The starting design was a 114-residue nanobody set against a bacterial nucleoid-associated protein, GTN53_24590, where it rested on a helical surface and the loops beside it.

Target sequence (possibly one domain of the protein): MAKMPNMNQIMKMAQDMSRKMEEQMDAIEVEGNAGGGMVKVTMNGHKNVLGVEISKEVVDPEDIEMLQDLVTAAVNDALAKVDEQMKDSVGLPGGLPGMPDGFPFPGM

Starting nanobody: QVQLVESGGGLVQVGGSLRLSCVVSGSVSDLRAVGWYRQAPGKRREMVADIFGKGKTFYAGSVKGRFTISRDNAKKTSYLQMNNVKPEDTGVYYCRLVYGPDYWGQGTQVTVSS

Computed backbone of the complex, before any changes:
Amino acid sequence: MAKMPNMNQIMKMAQDMSRKMEEQMDAIEVEGNAGGGMVKVTMNGHKNVLGVEISKEVVDPEDIEMLQDLVTAAVNDALAKVDEQMKDSVGLPGGLPGMPDGFPFPGM
Amino acid sequence: QVQLVESGGGLVQVGGSLRLSCVVSGSVSDLRAVGWYRQAPGKRREMVADIFGKGKTFYAGSVKGRFTISRDNAKKTSYLQMNNVKPEDTGVYYCRLVYGPDYWGQGTQVTVSS
């Protein structure tokens, strides 16, 4: 027996979808790299930095700008990878639970 | 208002050489941190070479010993010298300033033929 959703059901469906989206974002985990791996940044789908690994080879008190450049590059590499994986994970049409697959797209 | 323009791509025979250039224009006072990346069809963009800090260079293992990155701050230009090219070097080559995800050039195609 199919029922039309009321306002409370619509709000709960929106909350459940928001929660599922946040869980998918938490599950995404990427590694940004710079200097051929001399600095590595681990990041999740919320763009939270989960960790930084720095090789001793690039810790030079006489060239702190190099370390700054490496960290900046690794963070930005991680950010780009999150965006790319978010596009892959949430870009699919018609994936809502209980919704018929094949909902038509624009091209109408 | 920063633009990066790559040039120097083209067709090159296996074992040959090419020199790519990346000219940076706009509000850039120092060309300190520059990277070169490449993308083959169907693959993700990958790091090729970086030059950071006071001139420290880093290379992907697949190109080490064959490619050389350099920069000329007076011309706001980075160069990638590609020697002894192999078929797997085929792809679109991009230069990048590391200061933001949006500081990329449009790319230059390199095609290695046998």

Binding effects here may not match experiment, because the structures and outcomes are all model predictions. Residues are numbered sequentially along each chain, not by an antibody scheme.

In CDR1, the binder's Arg32 formed salt bridges with the target's Glu65 and Asp69, and Ala33 lay against Asp69. In CDR2, Phe52 met the target's Asp69, Leu70 and Ala73, while Phe58 reached Gly35, Met38, Val58, Met66 and Leu70. Hydrogen bonds ran from the binder's Asp50 and Lys54 to the target's backbone, and Val98 in CDR3 sat by the target's Ala73 and Asn76. Each step edited the template, meaning the best design up to that point, and was compared with it.

The first step, A33K in CDR1, was disfavored by the calculation. Alanine had nestled against the target's Asp69, but with lysine the model could not place the binder reliably. A positive charge beside an aspartate looks attractive, yet there may be too little room for so long a side chain.

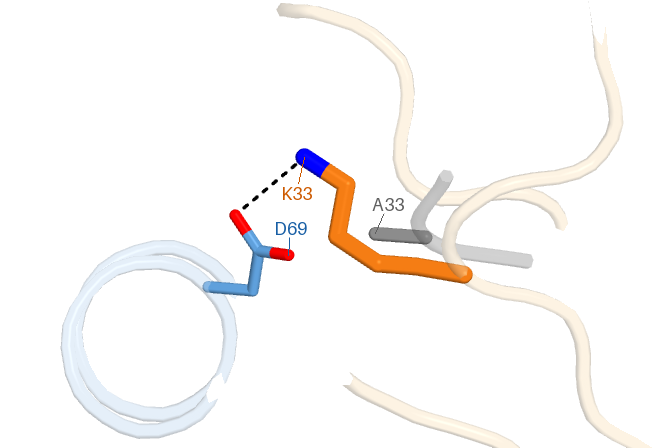
A33K beside the target's Asp69, with the old side chain in gray, the new one in orange and target residues in blue. Dashes in these pictures mark polar contacts in a single prediction; some don't hold up in repeat predictions, and the text doesn't count them.

Next came F58L in CDR2, which the calculation strongly favored. Leucine kept the ring's contacts with the target's Gly35, Met38, Val58 and Leu70 but let go of Met66. The pose shifted, bringing the binder's Val98 and Tyr99 against Asp69 and breaking hydrogen bonds from Asp50 and Gly53. A smaller hydrophobic side chain probably let the nanobody settle better. This design became the template.

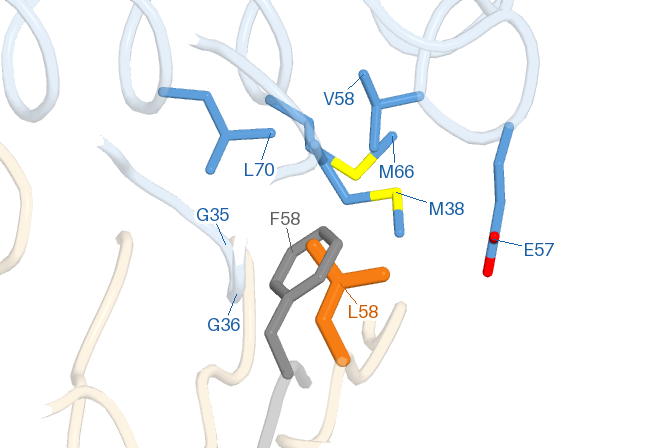
F58L among the target's Gly35, Met38, Val58, Met66 and Leu70.

The combination of F52W, L58P and V98I was strongly disfavored. The original residues had covered the target's hydrophobic patch around Met38, Met66 and Leu70, along with Asp69, and the variant had no dependable placement. Tryptophan adds bulk and proline constrains the backbone, but this step could not separate the three effects.

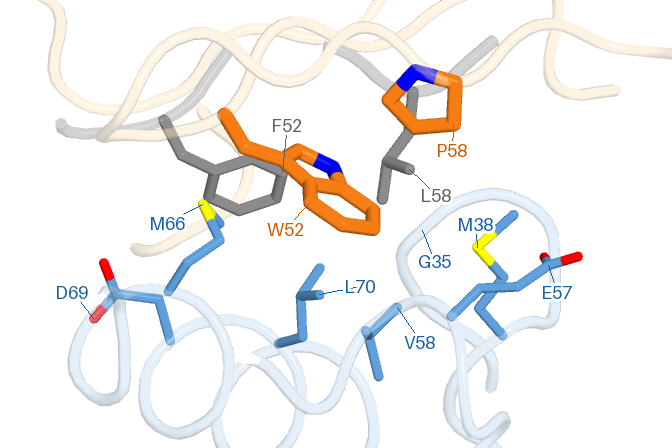
F52W and L58P near the target's Met38, Val58, Met66, Asp69 and Leu70.

Y99A in CDR3 was favored by the calculation. Tyrosine had touched the target's Asp69, and alanine touched both Asp69 and Thr72, while the binder's Phe52 and Val98 drew away from Asp69. Removing the ring may have let the loop lie closer to the helix. The template now carried F58L and Y99A.

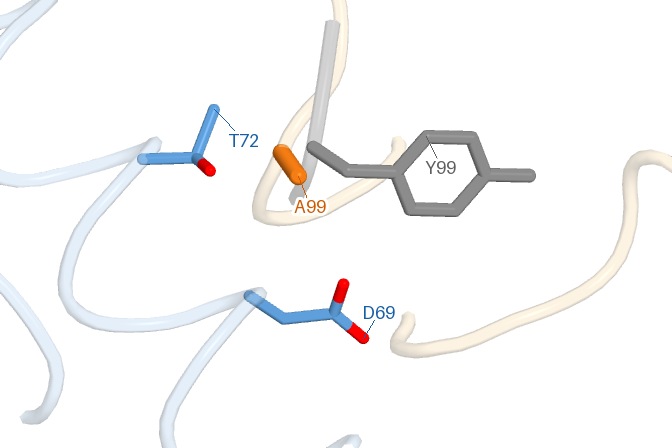
Y99A next to the target's Asp69 and Thr72.

When T57I, V98L and D102M were made together, the calculation came out heavily against them. Position 57 had no stable contact before or after. Leu98 pressed on the target's Asp69 and Ala73, which valine had only grazed, and Met102 reached Asn76, where aspartate had merely brushed Ala80. Meanwhile the binder's Ala99 lost Asp69 and Thr72, and Leu58 lost Gly35. No single edit could be blamed.

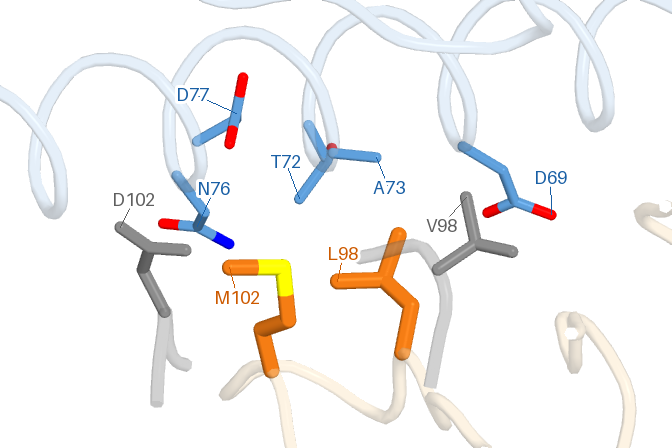
V98L and D102M along the target's Asp69, Ala73 and Asn76, with the old binder laid onto the new pose.

R32K in CDR1 made no real difference to the calculation, and the template stayed. Arginine's salt bridges to the target's Glu65 and Asp69 disappeared, and lysine found no lasting partner. Those exposed ion pairs may contribute little, or new contacts, such as the binder's Arg44 with the target's Lys81, may have compensated.

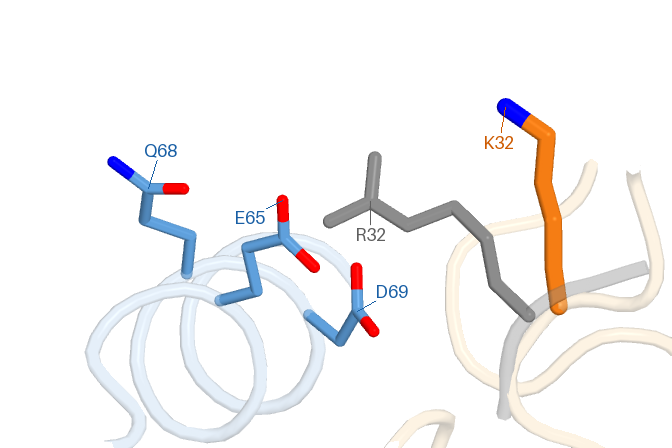
R32K near the target's Glu65, Gln68 and Asp69.

L58F, a return to the original residue, was strongly disfavored. Phenylalanine kept leucine's contacts with the target's Gly35, Met38 and Val58 and added Leu70, while the binder's Ala99 lost Thr72. This echoed the earlier comparison: the ring touched more of the target but apparently fitted less well.

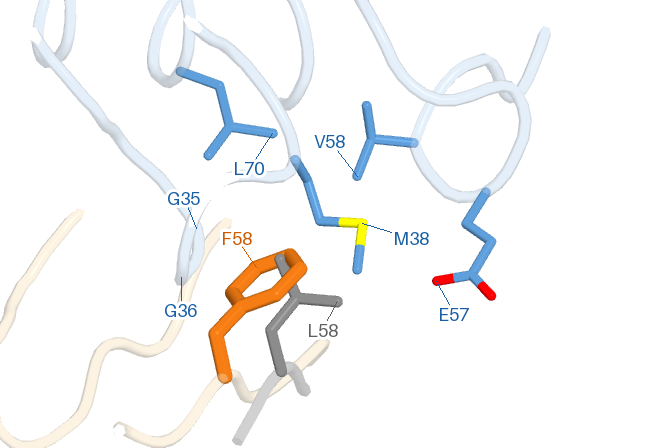
L58F among the target's Gly35, Met38, Val58 and Leu70.

The calculation also weighed F52W alone in CDR2, and disfavored it by a wide margin. Phenylalanine had rested on the target's Met66 and Leu70, whereas the tryptophan variant could not be positioned with any certainty. The larger double ring is plausibly too much for that space.

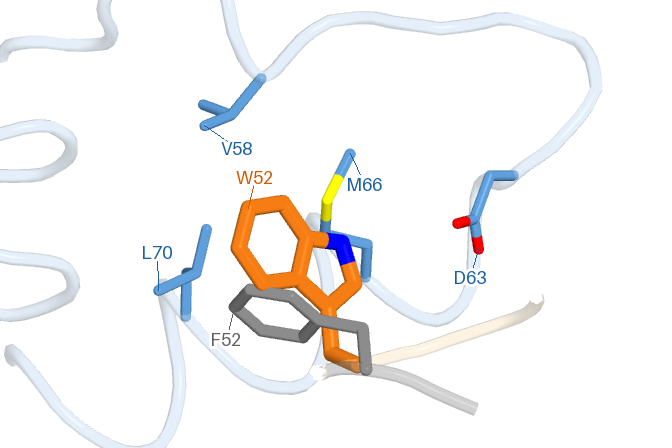
F52W by the target's Met66 and Leu70, with the variant laid onto the earlier design's pose.

A99F was disfavored. Phenylalanine met the same target residues as alanine, Asp69 and Thr72, but the binder's Ala33 came off Asp69. As with tyrosine, a ring here seemed to add bulk without a useful return.

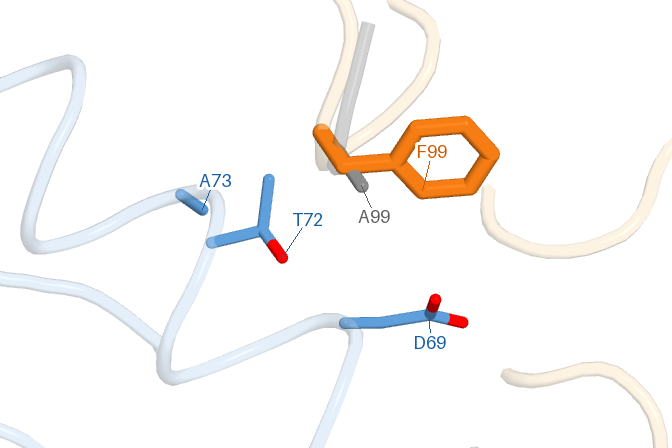
A99F beside the target's Asp69, Thr72 and Ala73.

With L58I, the calculation had no clear preference, so leucine remained. Isoleucine held on to the target's Gly35 and Met38 and lost Val58, while the binder's Lys56 gained a hydrogen bond to the backbone of Glu57. The site appears to accept either shape of aliphatic side chain at this size.

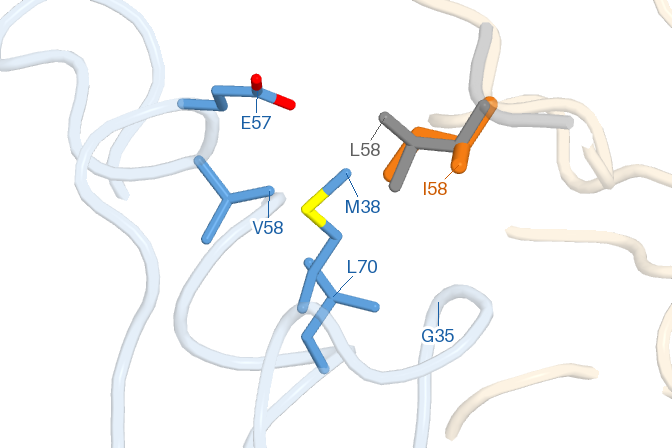
L58I near the target's Gly35, Met38, Glu57 and Val58.

F52I was sharply disfavored. With the ring gone from the target's Met66 and Leu70, the model found no trustworthy arrangement for the complex. Isoleucine is hydrophobic too, so shape probably matters here as well as oiliness.

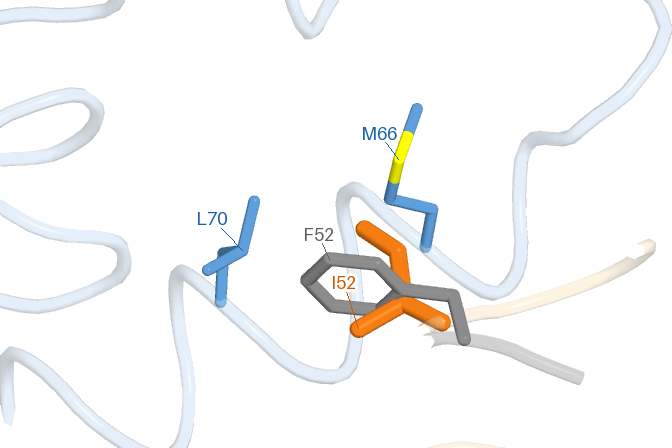
F52I by the target's Met66 and Leu70, with the variant laid onto the earlier design's pose.

The following step, F52V, was likewise strongly disfavored. Valine still reached the target's Met66 and Leu70 and added Asp69. The binder's Asp50, Gly53 and Lys54 gained hydrogen bonds, though Ala99 lost Asp69. These contacts do not explain so large a drop, but the substitutions at 52 together suggest that phenylalanine's size and flat face suit this patch.

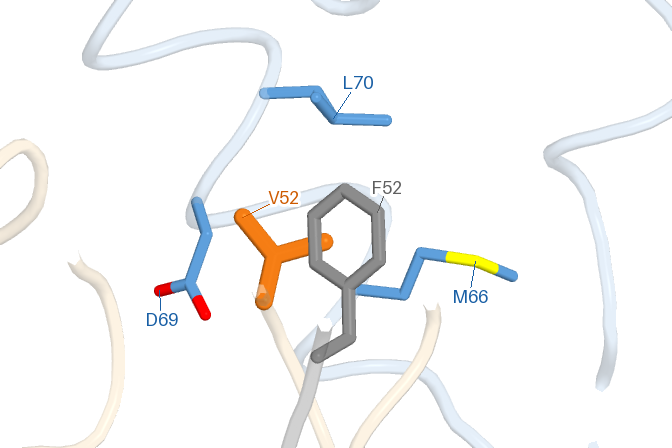
F52V against the target's Met66, Asp69 and Leu70.

A33I, L58F and A99S, introduced as a set, were heavily disfavored by the calculation. Both alanines had lain against the target's Asp69, and leucine against Gly35, Met38 and Val58, but the variant gave no reliable binding geometry. L58F had already fared badly alone, so little could be learned about the other two edits.

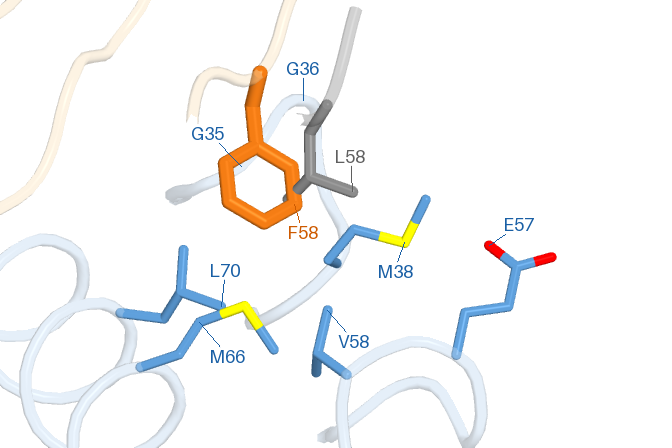
L58F near the target's Gly35, Met38, Val58, Met66 and Leu70.

For L58Y, the calculation's verdict was strongly unfavorable. Leucine's fit against the target's Gly35, Met38 and Val58 gave way to a complex too uncertain to interpret. Tyrosine shares phenylalanine's bulk and adds a hydroxyl, which may be hard to accommodate on a mostly nonpolar surface.

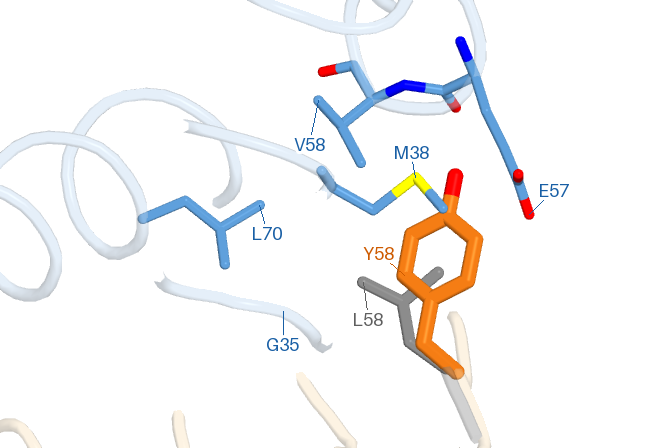
L58Y near the target's Gly35, Met38 and Val58, with the variant laid onto the earlier design's pose.

K54E, a charge reversal in CDR2, was disfavored. Lysine had donated a hydrogen bond to the backbone of the target's Glu62 and leaned on Asp63. Glutamate kept only the Asp63 contact, and its negative charge was probably unwelcome beside that acidic loop.

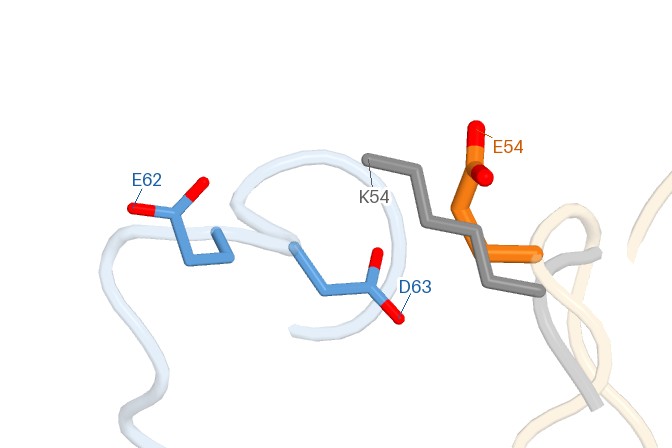
K54E at the target's Glu62 and Asp63.

The calculation disfavored A33F. Where alanine had touched only the target's Asp69, phenylalanine extended to Leu70 and Ala73, and the pose moved. The binder's Gly100 gained a backbone hydrogen bond to Asn76, but Leu58 lost Gly35 and Ala99 lost Asp69 and Thr72. Like lysine, the ring may simply have needed too much room.

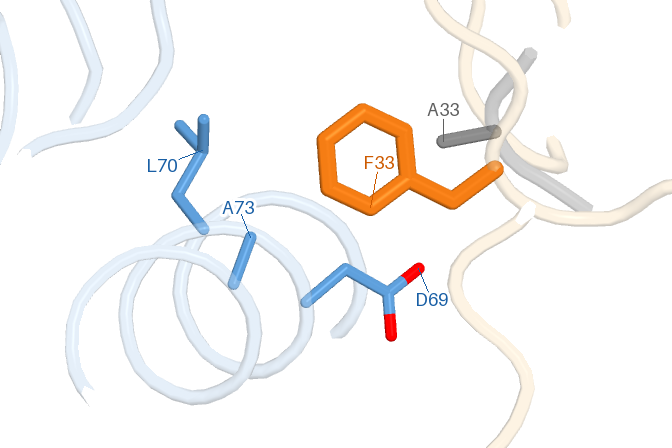
A33F against the target's Asp69, Leu70 and Ala73.

S29F in CDR1, together with V98L and D102M in CDR3, was favored by the calculation and gave a new template. Leu98 settled on the target's Ala73 and Met102 on Asn76 and Asp77, where their predecessors had made only glancing contacts. The binder's Arg96 now touched Ala73 and hydrogen bonded to its backbone, and Lys56 bonded to the backbone of Glu57. In exchange, Leu58 lost Gly35 and Val58, and Ala99 lost Thr72.

Position 29 made no persistent contact in either form. The same CDR3 pair had been strongly disfavored alongside T57I, so its effect appears to depend on its company. The contacts do not reveal why, and none of the three edits can take the credit alone.

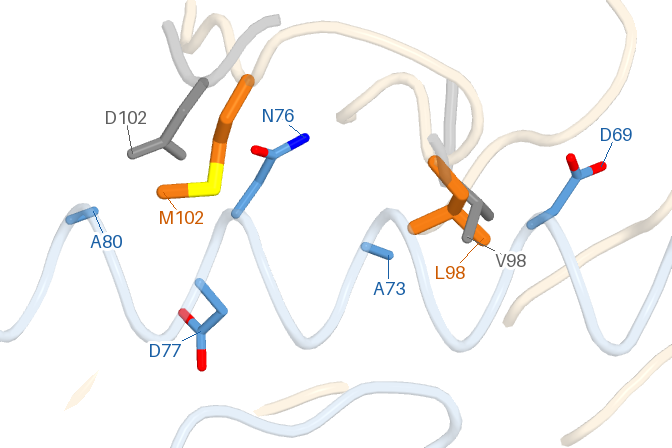
V98L and D102M along the target's Ala73, Asn76, Asp77 and Ala80.

K56R in CDR2 was essentially neutral in the calculation, and lysine was retained. Arginine reproduced both the hydrogen bond to the backbone of the target's Glu57 and the contact with Met66. Either long, basic side chain seems able to do this job.

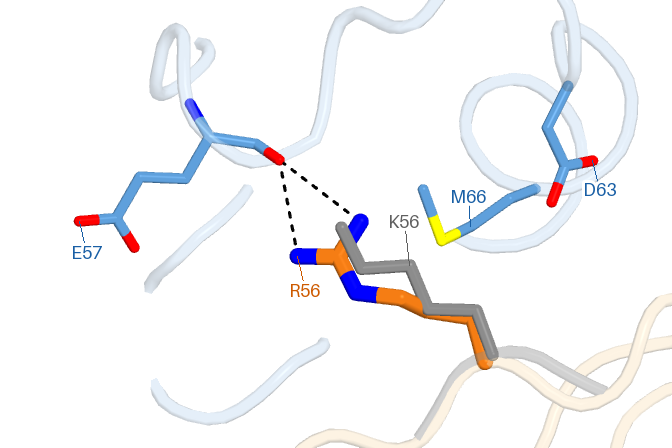
K56R near the target's Glu57, Asp63 and Met66.

A99L was disfavored by the calculation. Alanine had been only skimming the target's Asp69, and leucine made fuller contact with Asp69 and Thr72. The binder's Leu58 regained Val58 and Leu70, but Arg96 lost its hold on Ala73 and Ala33 left Asp69. Again, extra bulk at 99 appeared to disturb contacts elsewhere.

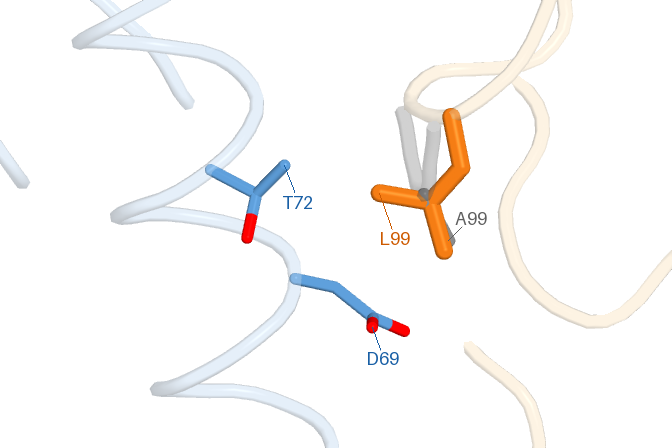
A99L beside the target's Asp69 and Thr72.

The best design overall carried S29F, F58L, V98L, Y99A and D102M. The calculation favored it strongly over the starting nanobody and modelled its interface with confidence.

Final nanobody: QVQLVESGGGLVQVGGSLRLSCVVSGSVFDLRAVGWYRQAPGKRREMVADIFGKGKTLYAGSVKGRFTISRDNAKKTSYLQMNNVKPEDTGVYYCRLLAGPMYWGQGTQVTVSS

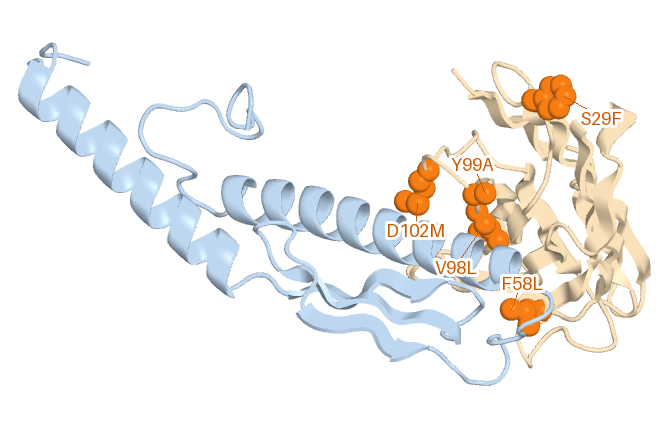
The whole final complex, with the target in pale blue, the binder in pale orange and the side chains that differ from the start as orange spheres.

For this target, the predictions favor phenylalanine at binder position 52, lying on the target's Met66 and Leu70, over tryptophan, isoleucine or valine. At 58 they favor leucine or isoleucine over an aromatic ring, even though Leu58 was not among the final design's main contacts. They also favor alanine at 33 and 99, close to the target's Asp69.

Around the acidic loop, the predictions favor lysine over glutamate at binder position 54 and accept lysine or arginine at 56, while Arg32's salt bridges seem replaceable. The binder's Met47 and Asp50 meet the target's Gly35 loop, and Arg96, Leu98, Gly100 and Met102 cover the helix from Ala73 to Asp77, with the CDR3 pair at 98 and 102 favored only alongside Phe29. The changes to avoid are replacing Phe52, putting a ring at 58, an acid at 54 or bulk at 33 or 99, even when the new side chain reaches more of the target.